Designing a minibinder for a hemerythrin family protein

The target is a hemerythrin family protein from Rhodospirillales.

Target sequence: MTPFRWRDNLSLDVPAVDKDHRHLIDLLNRLRYMALAGDDRQAVGDVLWELVQYTAEHFTREEMLMRLSGYPGYKAHRHIHDNLRQRVADLYTEYRRVPATFDVQEFYQFLADWLLMHILGEDMKIKPYVEKLAEARAA

Starting binder sequence: QKSKANKILELLESIVRFLEKLKNKKRKITPSEIKSEVKKAAGGGDDDEAEDIVLDIAIDFLKYTGGNIPKAVAFLKRFISSPAFQEILELQ

Structure prediction before any mutation:
């Protein structure tokens, strides 16, 4: 199970969003460590819940940024976020129902791969619109 | 800047106060009731974008928490107090 490492090409040059992405990566790596080290079930559950909460807050911040910057792809991008919100909620419900059989490694790999591809493929499209907004404010 | 950013923050805080009055009650909150409260807090004017943003945020946190009002309030309070939220508003 490979750790999720921050790389400079993940940056949107938007500090609020980059901080969110770094924090999600840190939470995922905590989950990875717990899966490798042998589980305290309560500690795993606490990290999973923090991922659920922070994902929802992060998506809401990013969606607000898309609207404020005039990003024309907002509706399609939000639809992608809604699908993940639902998937993460379903996985957390499964953990709560049968924690002994919950595959923490599979959850880590799914969300790490999703986040990497989402940042590089979808979030990067927001960058020029935020840059325009920031330039207008500085003028 | 008493612009869109200030209005979004003020409306979110008003929605938090509204939901806090309801957190001990067992009735459902509809999107229409949230919209009415947003319009009331905005002074009845027609500022579609700020009101729409706030409405969507409030509805999203209620849906994400399964209609659990205390949890939705907690999400909203964390969201409003976040430095990242303030940084995004200051881009306005």
């Amino acid at each position: 199970m490979t750790p999720f490492r921050w790389r400079d090409n993940l940056s949107l040059d938007v500090p609020a969003v980059d901080k969110d992405h770094r924090h999600l990566i840190d939470l995922l790596n905590r989950l990875r460590y717990m899966a490798l080290a042998g589980d305290d079930r309560q500690a795993v559950g606490d990290v999973l819940w923090e991922l659920v909460q922070y994902t929802a807050e992060h998506f809401t911040r990013e969606e607000m940024l898309m609207r404020l910057s005039g990003y024309p792809g907002y509706k399609a991008h939000r639809h992608i976020h809604d699908n993940l919100r639902q998937r993460v909620a379903d996985l957390y419900t499964e953990y709560r129902r049968v924690p002994a059989t919950f595959d923490v490694q599979e959850f880590y790999q799914f969300l790490a791969d999703w986040l990497l591809m989402h940042i590089l493929g979808e979030d990067m499209k927001i960058k020029p619109y935020v840059e325009k907004l920031a330039e207008a404010r500085a003028a | 800047q008493k612009s869109k950013a200030n209005k979004i923050l003020e409306l979110l805080e008003s929605i938090v106060r509204f939901l806090e009055k309801l957190k001990n009650k067992k009735r459902k909150i509809t999107p229409s009731e949230i919209k009415s409260e947003v319009k009331k807090a905005a002074g009845g004017g027609d500022d579609d974008e700020a009101e729409d943003i706030v409405l969507d945020i409030a509805i999203d946190f209620l849906k994400y928490t399964g209609g659990n009002i205390p949890k939705a309030v907690a999400f909203l309070k964390r969201f409003i107090s976040s430095p990242a939220f303030q940084e995004i508003l200051e881009l306005q």

All structures and binding effects here come from computation rather than experiment.

Q: What happens when the starting design, our first reference, takes K4R, I57V, D60Y and L89I?

A: The set is expected to reduce affinity. In binder helix 3, Asp60 forms a salt bridge with target Arg78, despite lying near the like-charged Glu63. Tyrosine gives that up to pack on target Ala56 and Arg85, hydrogen bonding to the latter. The three conservative swaps keep their partners, so the lost bridge is a plausible cause, though it is not tested alone.

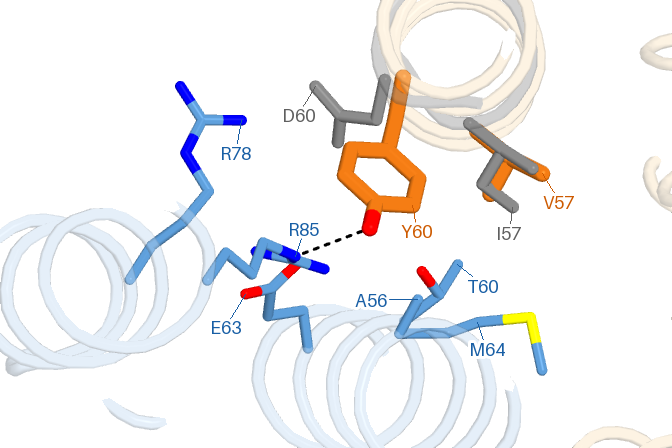
D60Y and I57V near target Thr60, Glu63, Arg78 and Arg85, with old side chains gray, new ones orange and target residues blue. These views use one predicted model apiece and draw its polar contacts as dashes; a bond that most other predictions lack is treated as absent in the text.

Q: How do D52A, I53F, D56E and I88L fare?

A: They are expected to reduce affinity sharply. In binder helix 3, Phe53 shifts from target Leu68 toward Met64, Glu56 adds a salt bridge to Arg78, and position 52 still only grazes Arg67. In helix 5, Leu88 keeps isoleucine's partners. These contacts do not explain the drop.

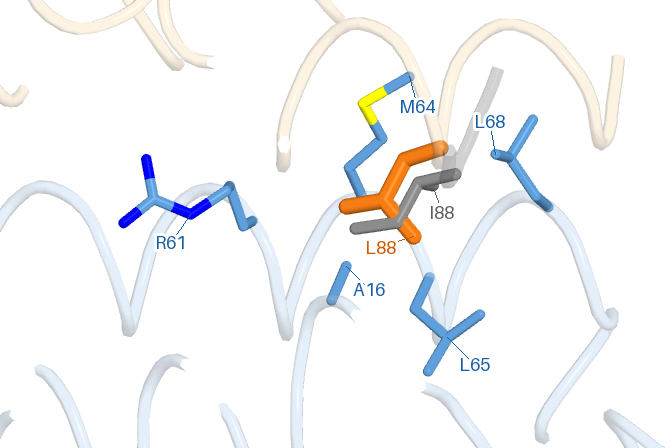
I88L beside target Ala16, Arg61, Met64, Leu65 and Leu68.

Q: What about L91F alone?

A: A reduction in affinity is expected. Near the end of binder helix 5, Leu91 rests on target Leu133, and phenylalanine also reaches Leu65 and Val130. The rigid ring may fit this hydrophobic patch less comfortably despite touching more of it.

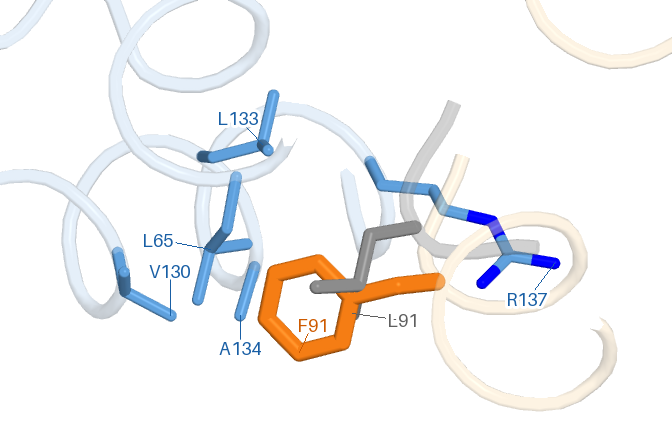
L91F beside target Leu65, Val130 and Leu133.

Q: What follows from Q1L, I57V, F79L and I88V?

A: Expected affinity falls steeply. Binder Leu1 makes no lasting contact, and Val57 still meets target Thr60. Shrinking Phe79 in binder helix 4 loses target Arg61, while shrinking Ile88 loses both Arg61 and Ala16. Thinner packing around Arg61 may be responsible.

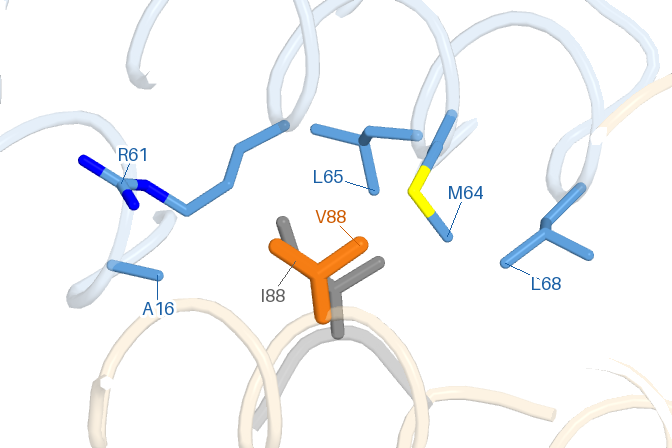
I88V with target Ala16, Arg61, Met64 and Leu65.

Q: How does the binder respond to F61L, F75T, E87R and L91R?

A: These mutations are expected to reduce affinity greatly, and the variant cannot be placed reliably on the target. In the reference, binder Phe61 covers target Ala56, Glu57 and Thr60, Phe75 covers Trp49 and Gln53, and Glu87 pairs with Lys19. The step removes both rings and would put positive charges beside target Lys19 and the hydrophobic Leu133. Any of these could contribute.

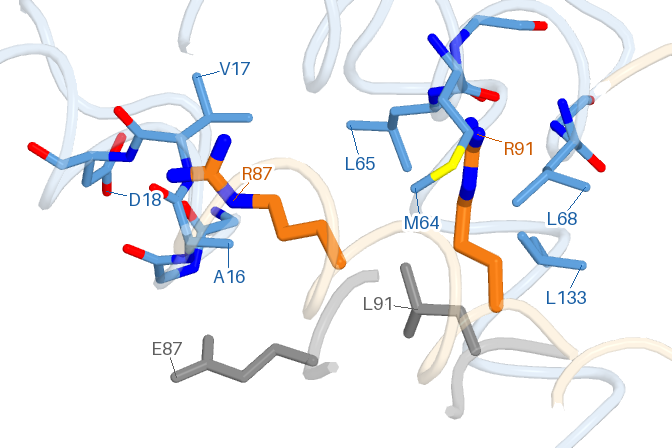
E87R and L91R near target Ala16, Leu65 and Leu133, with the variant overlaid on the reference pose.

Q: And E49N, D52N, D60V and L91A?

A: The combination is expected to reduce affinity. Both new asparagines in binder helix 3 stay near target Arg67. Val60 packs on target Arg85 but cannot pair with Arg78, which binder Asp56 now picks up. Ala91 loses the packing on target Leu133. Losing either the acid at 60 or the leucine could matter.

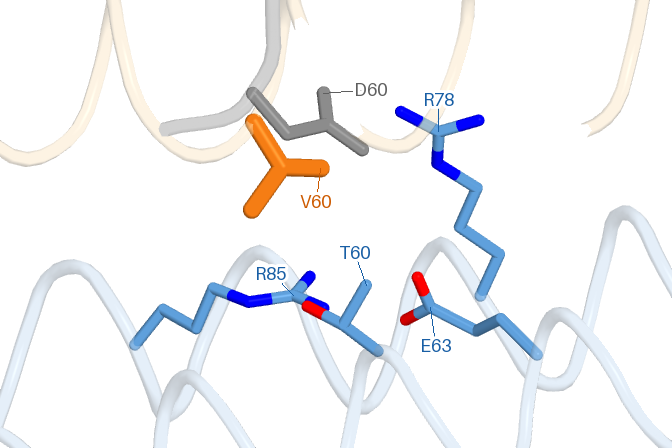
D60V among target Thr60, Glu63, Arg78 and Arg85.

Q: What does E90A do?

A: Expected affinity is essentially unchanged. This position in binder helix 5 hydrogen bonds to target Arg137 through its backbone, which alanine can do equally well.

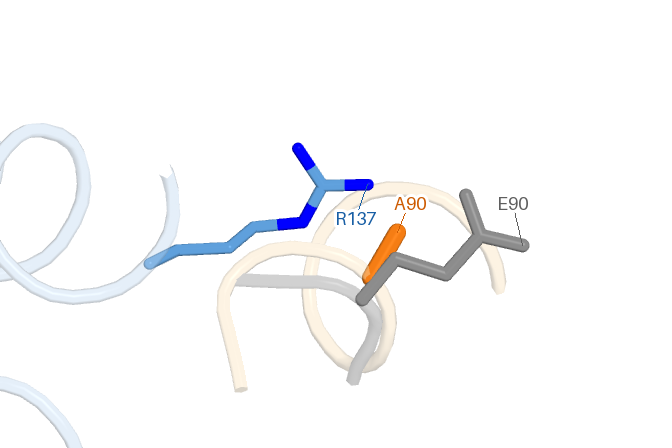
E90A beside target Arg137.

Q: What is the effect of I88F?

A: It is expected to reduce affinity. The binder's new ring keeps target Met64 and Leu65 but leaves Ala16 and Arg61 for Leu68. Nearby, binder Ala84 loses target Ala16 and Leu91 loses Leu133, suggesting that the bulk unsettles helix 5.

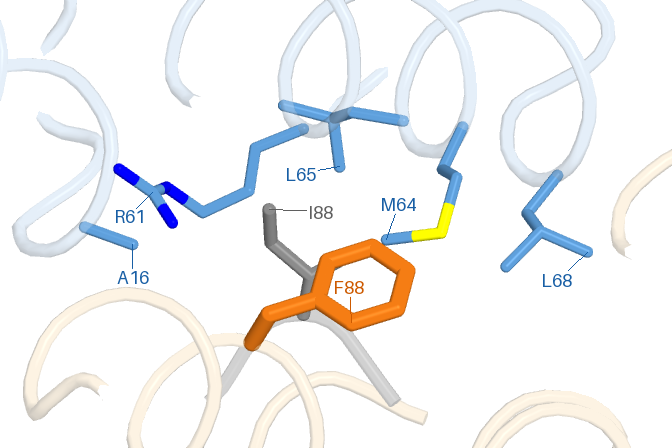
I88F among target Ala16, Arg61, Met64, Leu65 and Leu68.

Q: How does E87D fare?

A: This mutation is expected to enhance affinity, and the variant becomes the reference. In binder helix 5, aspartate keeps the salt bridge to target Lys19. It gives up a hydrogen bond to the Ala16 backbone but packs against Pro15, Ala16 and Lys19. The shorter acid may seat the helix more snugly while preserving the charge pair.

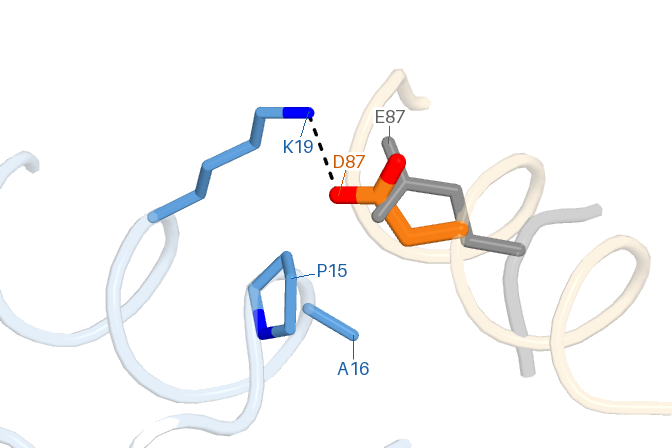
E87D beside target Pro15, Ala16 and Lys19.

Q: What comes of E49L?

A: No real shift in affinity is expected, so Glu49 stays. Either side chain at this helix 3 position only brushes target Arg67, which probably leaves its chemistry little influence.

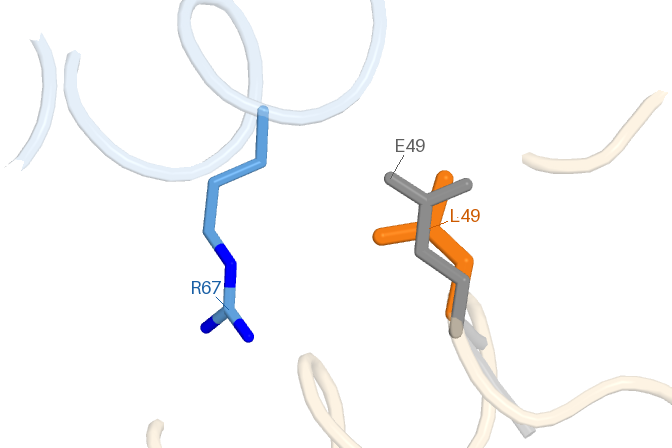
E49L near target Arg67.

Q: What do P31V, T65Q, F75I and Q92D do together?

A: They are expected to enhance affinity, and all four join the reference. In binder helix 3, Gln65 reaches a hydrogen bond with target Gln53 that threonine does not make. Ile75 in helix 4 packs on target Glu57 instead of Trp49 and Gln53. Terminal Asp92 adds a salt bridge to an existing backbone hydrogen bond with target Arg137, while Val31 in helix 2 has no steady contact. The new polar pairings may help, but no mutation can be credited alone.

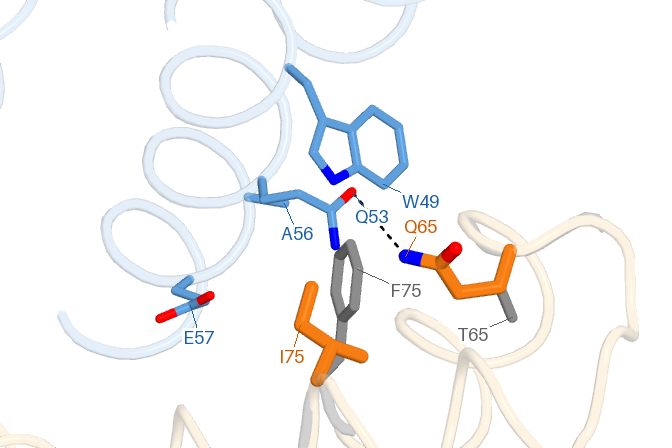
F75I and T65Q with target Trp49, Gln53, Ala56 and Glu57.

Q: What about G45I?

A: Expected affinity holds steady, and the reference is kept. This binder loop position makes no lasting target contact with either residue.

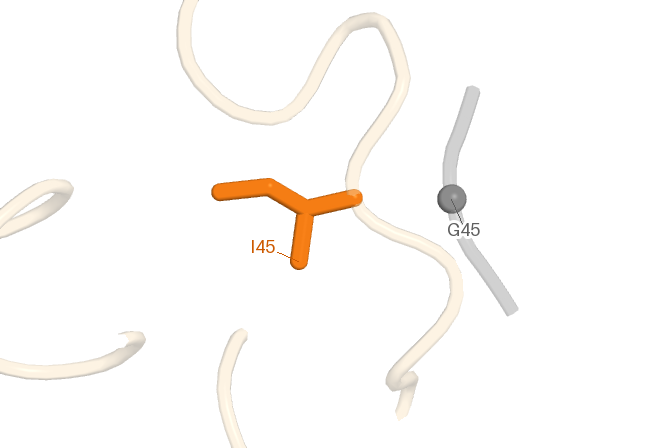
G45I, with no target residue close enough to show.

Q: How do L22E, D52E, A84Q and D92Q compare with the reference?

A: They are expected to leave affinity about the same and are not kept. Binder Glu52 gains a salt bridge with target Arg67, and Gln84 in helix 5 hydrogen bonds to target Asp20 and Tyr54. However, binder Gln92 trades its bonds with target Arg137 for packing on Leu68, and Glu22 in helix 1 contributes no contact. Gains and losses may cancel.

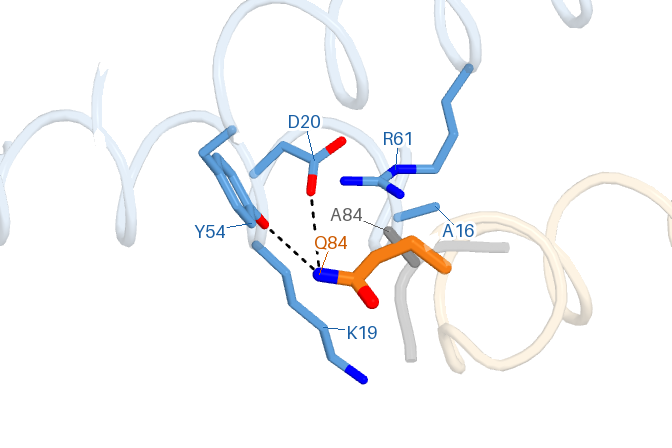
A84Q among target Ala16, Lys19, Asp20, Tyr54 and Arg61.

Q: What happens with D56G, D60R, P83I and D92V?

A: A large reduction in affinity is expected, and no dependable bound arrangement emerges. The step removes the binder acids that pair with target Arg67, Arg78 and Arg137, along with Pro83, which rests on target Lys19. An arginine at binder position 60 could repel target Arg78, and glycine may destabilize helix 3.

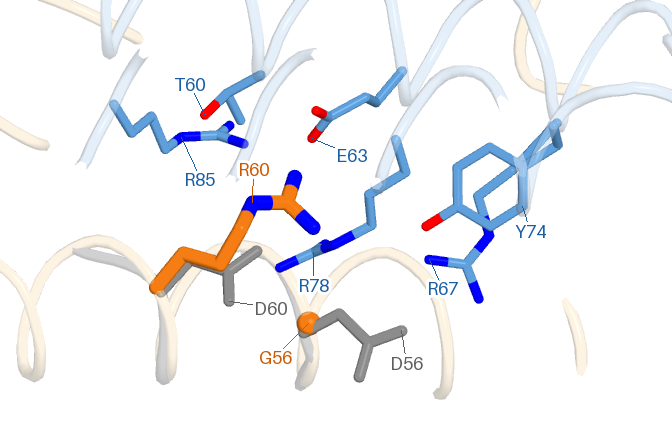
D60R and D56G near target Glu63, Arg67 and Arg78, with the variant overlaid on the reference pose.

Q: What does P70A bring?

A: It is expected to make little difference to affinity, so proline remains. Neither residue at this spot in binder helix 4 steadily touches the target.

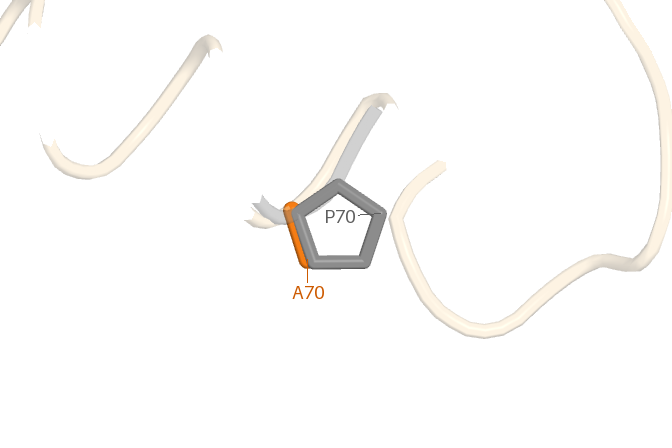
P70A, with no target residue within drawing range.

Q: What is the result of F61H, Y64F, I75R and I88V?

A: Together they are expected to reduce affinity severely. In binder helix 3, His61 hardly reaches the surface that phenylalanine covers, and Phe64 lacks the hydroxyl that bonds to the backbone of target Val52. Binder Arg75 pairs with target Glu50 and Glu57, but binder Arg78 loses Glu57. Val88 again misses target Ala16 and Arg61. The new salt bridges apparently cannot offset these losses.

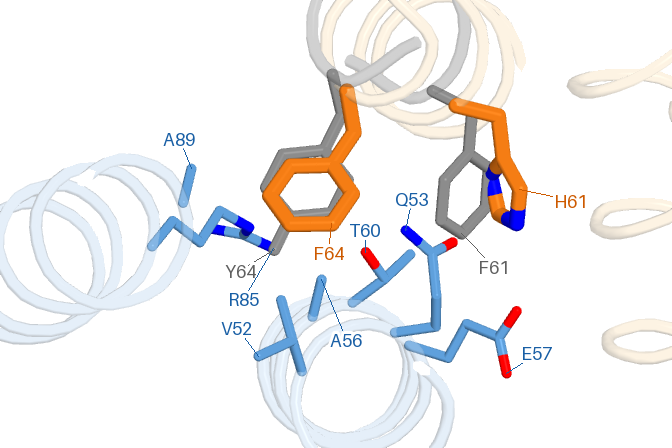
Y64F and F61H along target Val52, Gln53, Ala56, Glu57 and Thr60.

Q: What does D87V do?

A: Valine is expected to reduce affinity. It still packs on target Pro15, Ala16 and Lys19 but cannot form the salt bridge. Taken with E87D, this suggests that binder position 87 benefits from being both short and negatively charged.

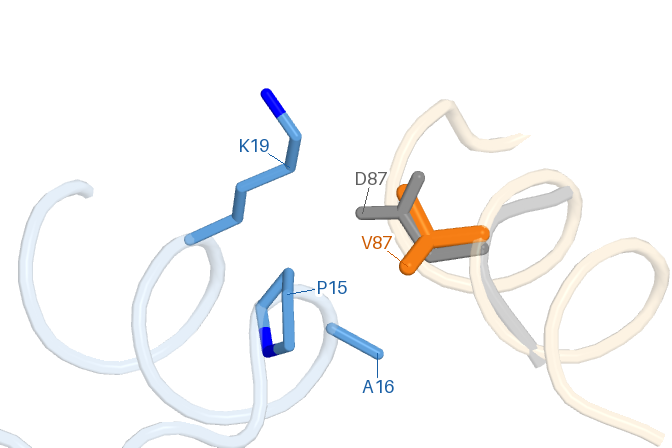
D87V beside target Pro15, Ala16 and Lys19.

The best design overall carries P31V, T65Q, F75I, E87D and Q92D. It has a confidently modelled interface and is expected to bind much more strongly than the start.

Final binder sequence: QKSKANKILELLESIVRFLEKLKNKKRKITVSEIKSEVKKAAGGGDDDEAEDIVLDIAIDFLKYQGGNIPKAVAILKRFISSPAFQDILELD

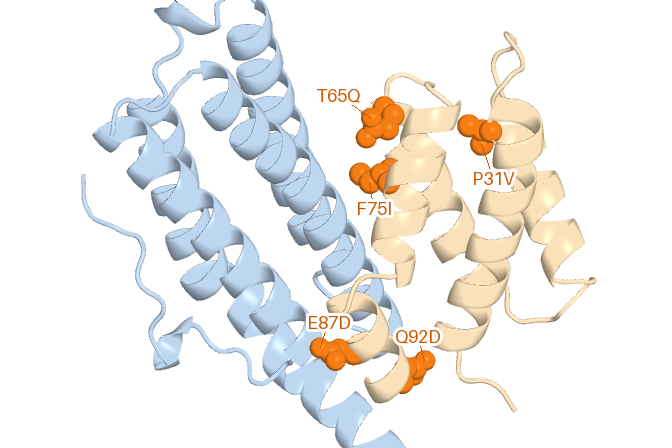
The final complex, with the target pale blue, the binder pale orange and side chains that differ from the start as orange spheres.

The predictions favor a hydrophobic face that fits this target closely. Binder Ile57, Phe61 and Phe79 gather around target Thr60, Tyr64 packs on and hydrogen bonds to target Val52, and Phe85 covers target Met64. The binder's Ile88 suits target Ala16 and Arg61, and its Leu91 suits target Leu133. Phenylalanine at either 88 or 91 lowers predicted affinity, as does every set that shrinks 61, 79, 88 or 91.

Around that face, the predictions favor complementary charges, most clearly a short acid at binder position 87 facing target Lys19. With support only from grouped mutations, they also favor binder aspartates at 56, 60 and 92 facing target Arg67, Arg78 and Arg137, and Gln65 facing target Gln53. Binder Arg78, never mutated, pairs with target Glu50 and Glu57. The changes to avoid are neutralizing or reversing the acids at 60 and 87 and adding bulk merely for more contact, while the substitutions tried at 45, 49, 70 and 90 barely move predicted affinity.